# Fitting a nanobody to an anti-sigma factor antagonist

This site asks a binder to handle two kinds of chemistry at once. Its strands display nonpolar side chains, while the neighboring loops offer small polar residues and backbone groups that need hydrogen-bond partners when buried. The target is an anti-sigma factor antagonist from Streptosporangiaceae, and the binder is a 117-residue nanobody. Every structure and effect on binding described here comes from computation, not experiment.

Target sequence: MTVLDAYPHGRAGPSGPTSLYLTGTIDIFTSQALRERLLGALRSSTSLLILELSGVSFIDASGLAVLVGIQHRAKSMGITLALASPPPYMSRLLRVTGLDRSLRMAV

Starting nanobody: EVQLVESGGGLVQPGGSLTLSCAASGFTSSIIVTAWYRQAPGKKRELVAFIYSGGSALYMDSVKGRFTISRDNAKNSVYLQMNSLRAEDTAVYYCAAQVRGRPDDSWGQGTLVTVSS

Modelled complex:
Amino acid sequence: MTVLDAYPHGRAGPSGPTSLYLTGTIDIFTSQALRERLLGALRSSTSLLILELSGVSFIDASGLAVLVGIQHRAKSMGITLALASPPPYMSRLLRVTGLDRSLRMAV
Amino acid sequence: EVQLVESGGGLVQPGGSLTLSCAASGFTSSIIVTAWYRQAPGKKRELVAFIYSGGSALYMDSVKGRFTISRDNAKNSVYLQMNSLRAEDTAVYYCAAQVRGRPDDSWGQGTLVTVSS
């Protein structure tokens, strides 16, 4: 599990902001678990889910696909997904793939 | 517990400016994100902008370029500077925060902003 919940108790129903701190490597071996975790967070979030990325040491295409899929799900639920603090290697990866224009980035 | 109190609302003409304040008290060192929401009569409450503990911010498209969110850690306060106000910005403005390790469903009573000629 590469995901730490910055929130030790789940939130039910409230409209406030929610953030998750992600750590470790996100690759084909971890991406399904990440997807399931993020879907759970969307169900407990009401309007805003922020992913803190400063602790992510590696992400590959499978991880990027998870983030894109979660954005589509969040949009369908009326939830804003935002990314915060991507490490420099990830910022470059998002830029070269064009995903920095489609994912919401806190700056 | 963290308590949030909004202030700074009032009546302003179109094109005018206002600064809203969200003052936090209690265990404020654990706040991860502070967000401004607004609710116009008959509409759902909507996100306006947020500021993350590291200082990065995001604005919804309807306010981008006109509103600025900022934080003063010494005063435990988050500000929303609203410029170029329009009639559609008329709403009650609320702040909310996420606190590390705890759910925080606290919302202040809100501060009314009316933009009218």

Numbering runs sequentially along each chain and follows no antibody scheme. Each mutant carries one swap in the binder and is compared with the parent sequence, meaning the best design so far.

## 1. R102Q

Suppose someone makes the swap R102Q in CDR3. Would that be an upgrade for predicted binding?

Prediction: No, more of a wash. The arginine has no lasting contact with the target, and glutamine only grazes target Y7. The parent sequence keeps R102.

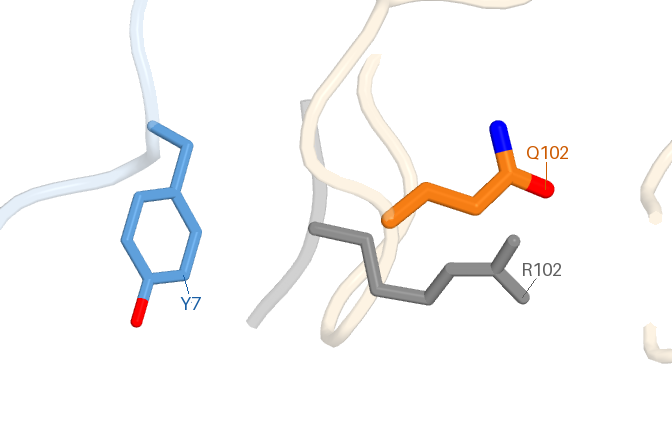
R102Q near target Y7, with the old side chain in gray, the new one in orange and target residues in blue. Throughout, dashed lines are the polar contacts of just the one model drawn; only those that persist from model to model count as bonds in the text.

## 2. R102L

Can you tell whether R102L improves or worsens modelled binding?

Prediction: Neither; it looks neutral. Like arginine, leucine finds no stable partner on the target, which suggests that this position contributes little. The swap is not kept.

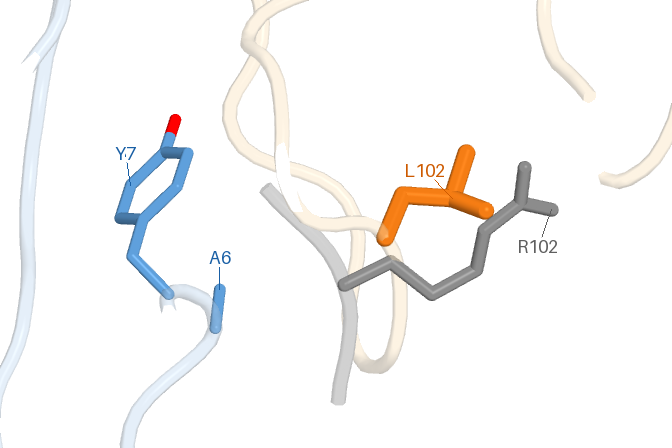
R102L with target A6 and Y7.

## 3. D105S

How is predicted binding affected by D105S in CDR3?

Prediction: Positively. Aspartate rests against target P14, whereas serine hydrogen-bonds to the backbone of target P17. A small, neutral side chain plausibly suits this uncharged stretch better than a carboxylate, which is costly to take out of water. D105S joins the parent sequence.

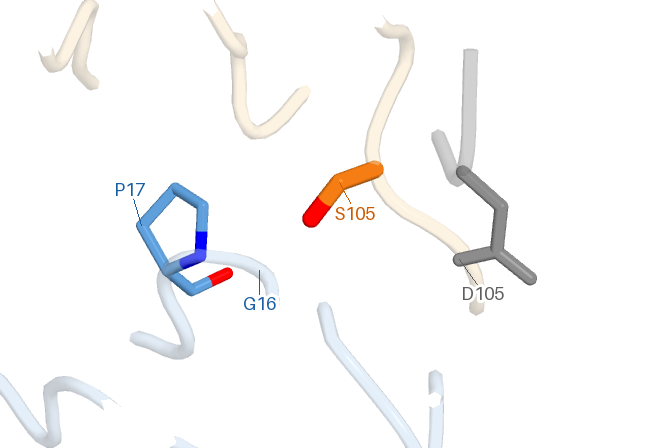
D105S with target G16 and P17, the old binder laid onto the new pose.

## 4. L58N

In which direction do you expect L58N, in CDR2, to shift affinity?

Prediction: Downward; affinity likely drops. Asparagine retains leucine's contact with target R104 and adds a hydrogen bond to the backbone of target M105, but the binder shifts. Although other contacts form, binder A57 loses its backbone hydrogen bond with target V107, and binder F50 leaves target A106. The rearrangement seems to cost more than it returns, and L58 stays.

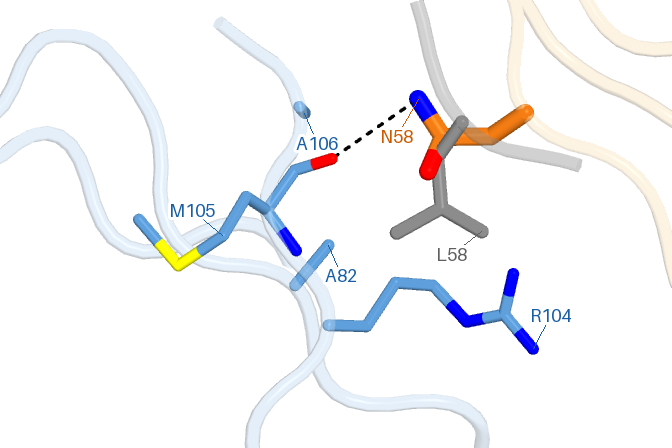
L58N with target A82, R104, M105 and A106.

## 5. Y52T

Does the CDR2 mutant Y52T represent an improvement in computed binding?

Prediction: Yes, an improvement. Tyrosine lies against target I50, E52 and A84 and hydrogen-bonds to that glutamate, which threonine hardly reaches. Binder S56 also loses contact with target V107, and binder S105 loses its hydrogen bond to target P17. These losses do not explain the gain. The parent sequence now carries Y52T+D105S.

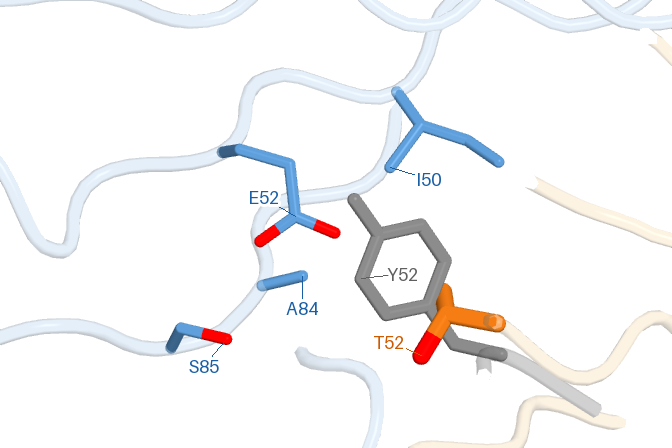
Y52T with target I50, E52, A84 and S85.

## 6. S105M

If we make S105M in CDR3, do we lose predicted affinity?

Prediction: Yes, it falls sharply. Serine lightly touches target G16 and P17, while methionine brushes target S15 in a shifted pose. Binder D61 gains a salt bridge with target R104, but binder Y37, Q98 and W107 lose contacts with target P17, S19 and G16, respectively. The longer side chain may displace the binder from this loop. S105 stays.

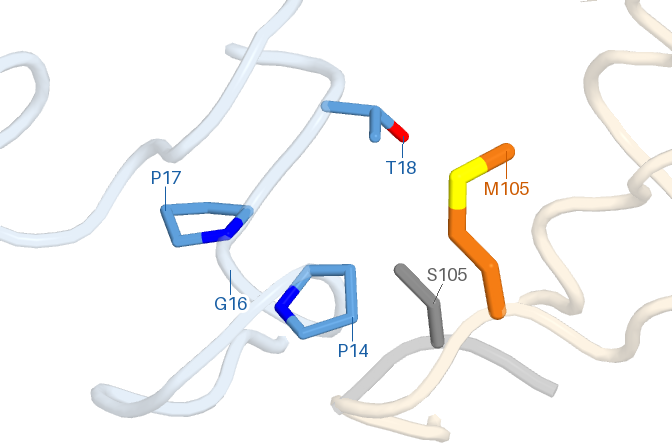
S105M with target P14, G16, P17 and T18.

## 7. Q98K

Suppose CDR3 takes the swap Q98K. Would that be an upgrade for modelled binding?

Prediction: No, it comes out about even. Glutamine contacts target P17 and T18 and hydrogen-bonds to the backbone of target S19. Lysine gives up that bond and lies against target A6, Y7 and P17, while binder G101 gains a backbone hydrogen bond with target A6. The gains may offset the loss. The parent sequence keeps Q98.

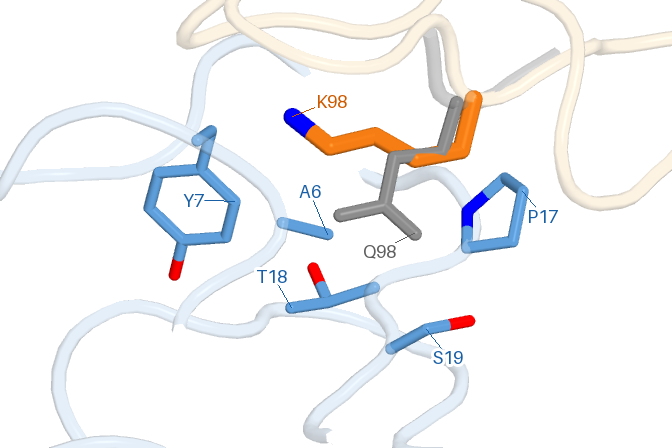
Q98K with target A6, Y7, P17, T18 and S19.

## 8. F50E

Can you tell whether F50E, in CDR2, improves or worsens predicted binding?

Prediction: It worsens it greatly. Phenylalanine covers a nonpolar patch made of target L48, I50, A82 and A106. The mutant cannot be placed reliably on the target, so its contacts are unknown. Replacing the ring with a charge probably removes central packing and makes the patch costly to bury. F50 stays.

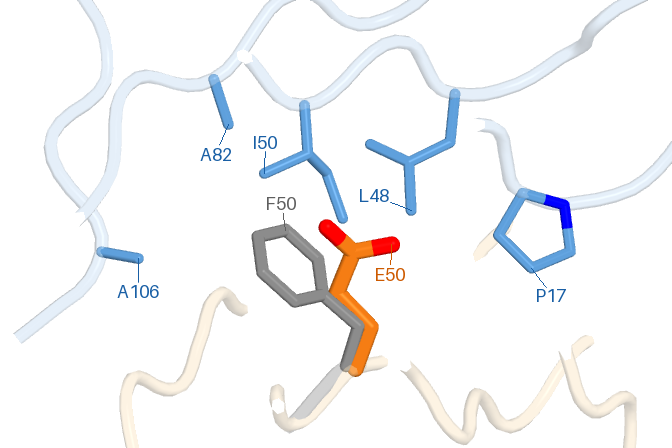
F50E laid onto the earlier design's pose, with target P17, L48, I50, A82 and A106.

## 9. S105Y

How is computed binding affected by S105Y in CDR3?

Prediction: Negatively. Where serine only skims the target, tyrosine presses against target S15, G16 and P17 and hydrogen-bonds to the backbone of target S45. Yet binder W107 loses contact with target G16, as it does with methionine at 105. Bulk here may interfere with the tryptophan's fit, so S105 remains.

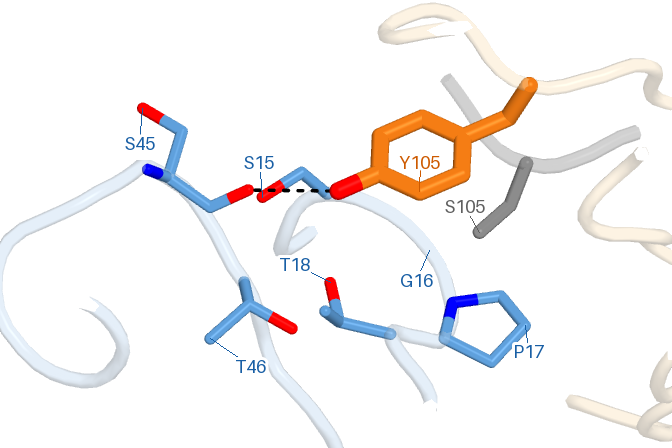
S105Y with target S15 through T18, S45 and T46.

## 10. V33M

In which direction do you expect V33M, in CDR1, to shift affinity?

Prediction: Downward; affinity likely drops steeply. Both side chains contact target P17 and I50. Binder Q98 loses its contact with target P17, while binder D61 gains a salt bridge with target R104. These changes hardly account for so large a drop, though the space may fit compact valine better than long methionine. V33 stays.

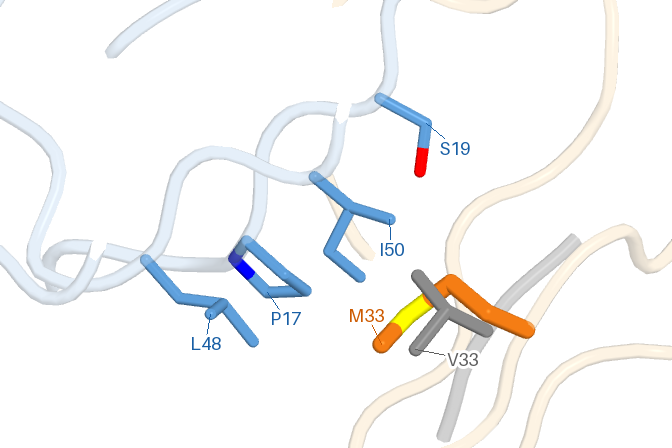
V33M with target P17, S19, L48 and I50.

## 11. L58W

Does the CDR2 mutant L58W represent an improvement in modelled binding?

Prediction: No, a large regression. Tryptophan touches target R104 and A106, as leucine does, and also reaches target T80, so the contacts alone give no reason. With asparagine also faring worse, the position seems to prefer a medium-sized nonpolar side chain. L58 is retained.

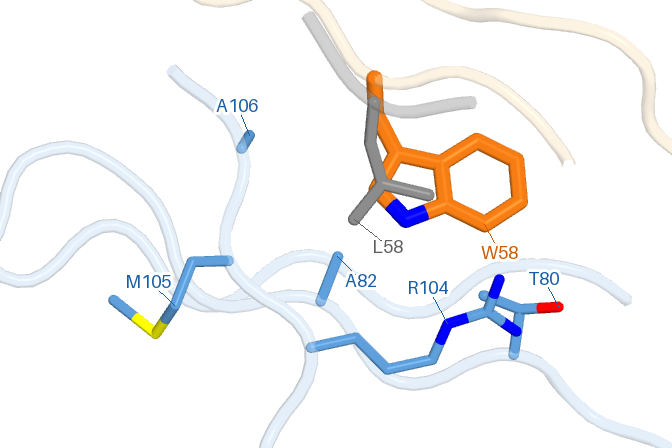
L58W with target T80, A82, R104, M105 and A106.

## 12. A57T

If we make A57T in CDR2, do we lose predicted affinity?

Prediction: No, it holds about level. Either residue hydrogen-bonds to target V107 backbone to backbone, which probably explains why the side chain matters little. A new contact between binder D104 and target R11 brings no clear benefit. The parent sequence keeps A57.

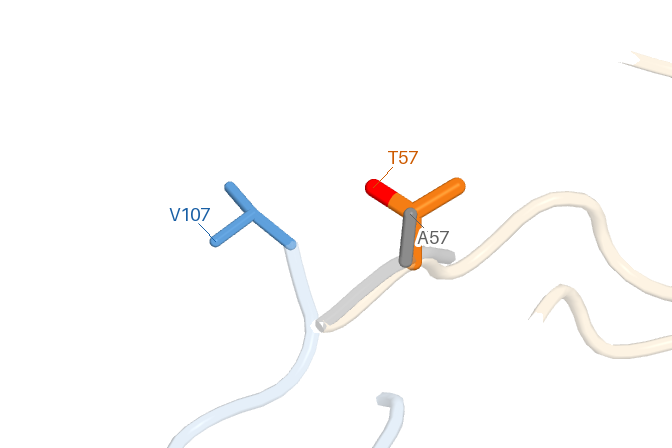
A57T with target V107.

## 13. P103W

Suppose someone puts P103W into CDR3. Would that be an upgrade for computed binding?

Prediction: No, it makes little difference. Proline has no persistent target contact, and even the large tryptophan ring only brushes target S44. The swap is not carried forward.

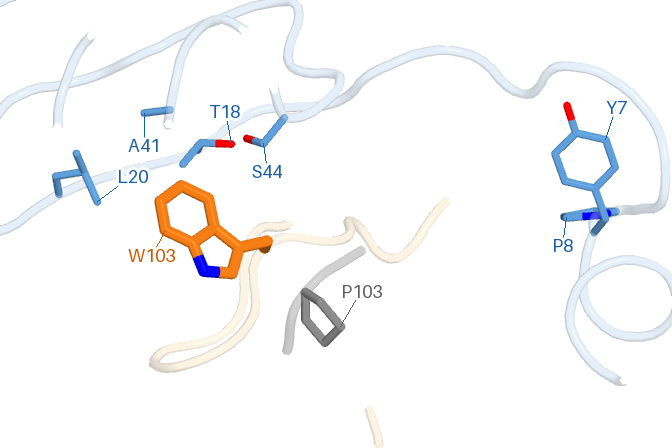
P103W with target Y7, P8, T18, L20, A41 and S44.

## 14. P103L

Can you tell whether P103L improves or worsens predicted binding?

Prediction: Neither; it looks neutral. Leucine, like proline, makes no sustained contact with the target, so this part of CDR3 appears to lie outside the working interface. P103 stays.

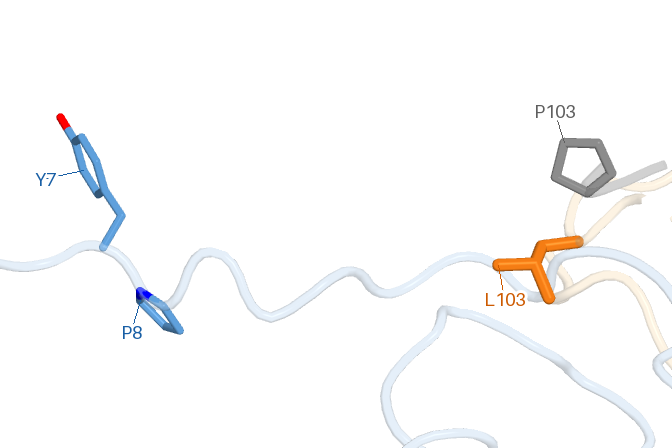
P103L with target Y7 and P8.

## 15. A97T

How is modelled binding affected by A97T in CDR3?

Prediction: It isn't, really. Alanine and threonine both just reach target P17, and the added hydroxyl finds no partner on the target. The parent sequence is unchanged.

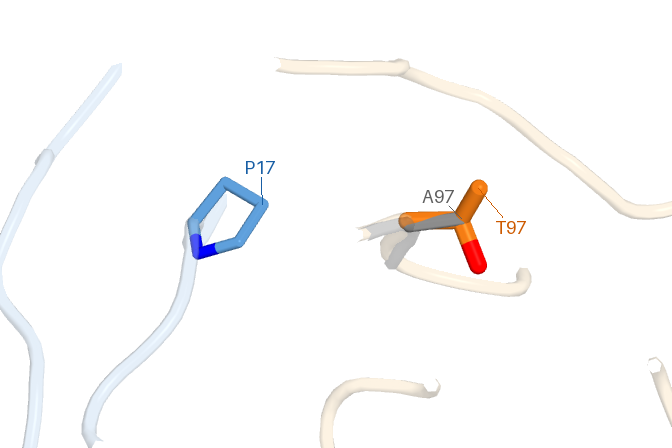
A97T with target P17.

## 16. Q98L

In which direction do you expect Q98L, in CDR3, to shift affinity?

Prediction: Downward; affinity likely drops. Leucine lies along target P17, T18 and S19, and binder S56 regains contact with target V107. However, leucine cannot make glutamine's hydrogen bond to the backbone of target S19. Lysine loses that bond too, but its mutant gains another with target A6, which may explain the difference. Q98 stays.

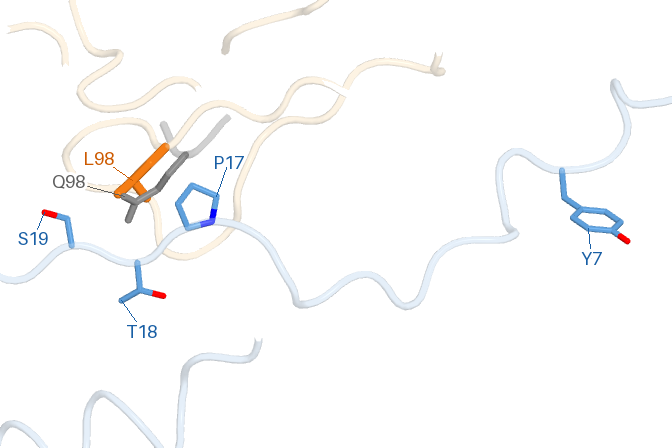
Q98L with target Y7, P17, T18 and S19.

## What this target wants from a binder

The best design overall is Y52T+D105S, which is predicted to bind far better than the starting nanobody and has a confidently modelled interface.

Final sequence: EVQLVESGGGLVQPGGSLTLSCAASGFTSSIIVTAWYRQAPGKKRELVAFITSGGSALYMDSVKGRFTISRDNAKNSVYLQMNSLRAEDTAVYYCAAQVRGRPDSSWGQGTLVTVSS

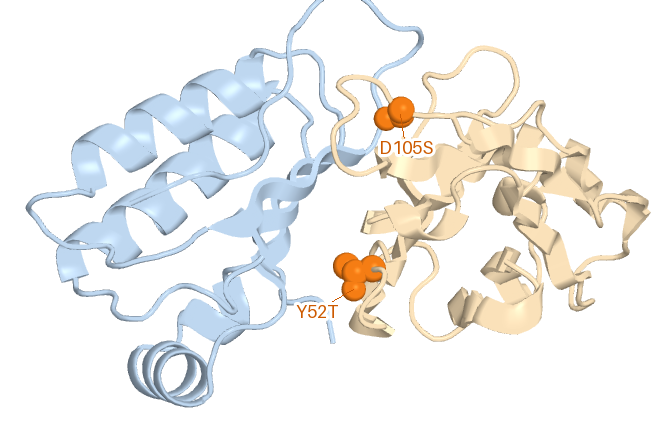
The whole final complex, with the target in pale blue, the binder in pale orange and the side chains changed by Y52T+D105S as orange spheres.

The predictions favor a closely fitted nonpolar center. Binder F50 covers target L48, I50, A82 and A106, flanked by compact V33 on target P17 and I50 and medium-sized L58 on target R104 and A106. The binder's framework contributes too, with L47 against target L48 and T80, and W107 along target P14 through G16.

Hydrogen bonds surround this center, mostly to the target's backbone. Binder Q98, A57, R45 and W107 bond to the backbone of target S19, V107, S15 and P14, respectively, and binder Y37 bonds to target S47. Small, neutral polar side chains are favored at binder positions 52 and 105, even though they make little direct contact. The swaps tried at binder positions 57, 97, 102 and 103 barely matter.

In the binder, the predictions argue against a negative charge at 50, a longer side chain at 33, a polar or very large one at 58, bulk at 105, and losing the hydrogen bond at 98 without a replacement. On this surface, added contacts alone are a poor guide to better predicted binding.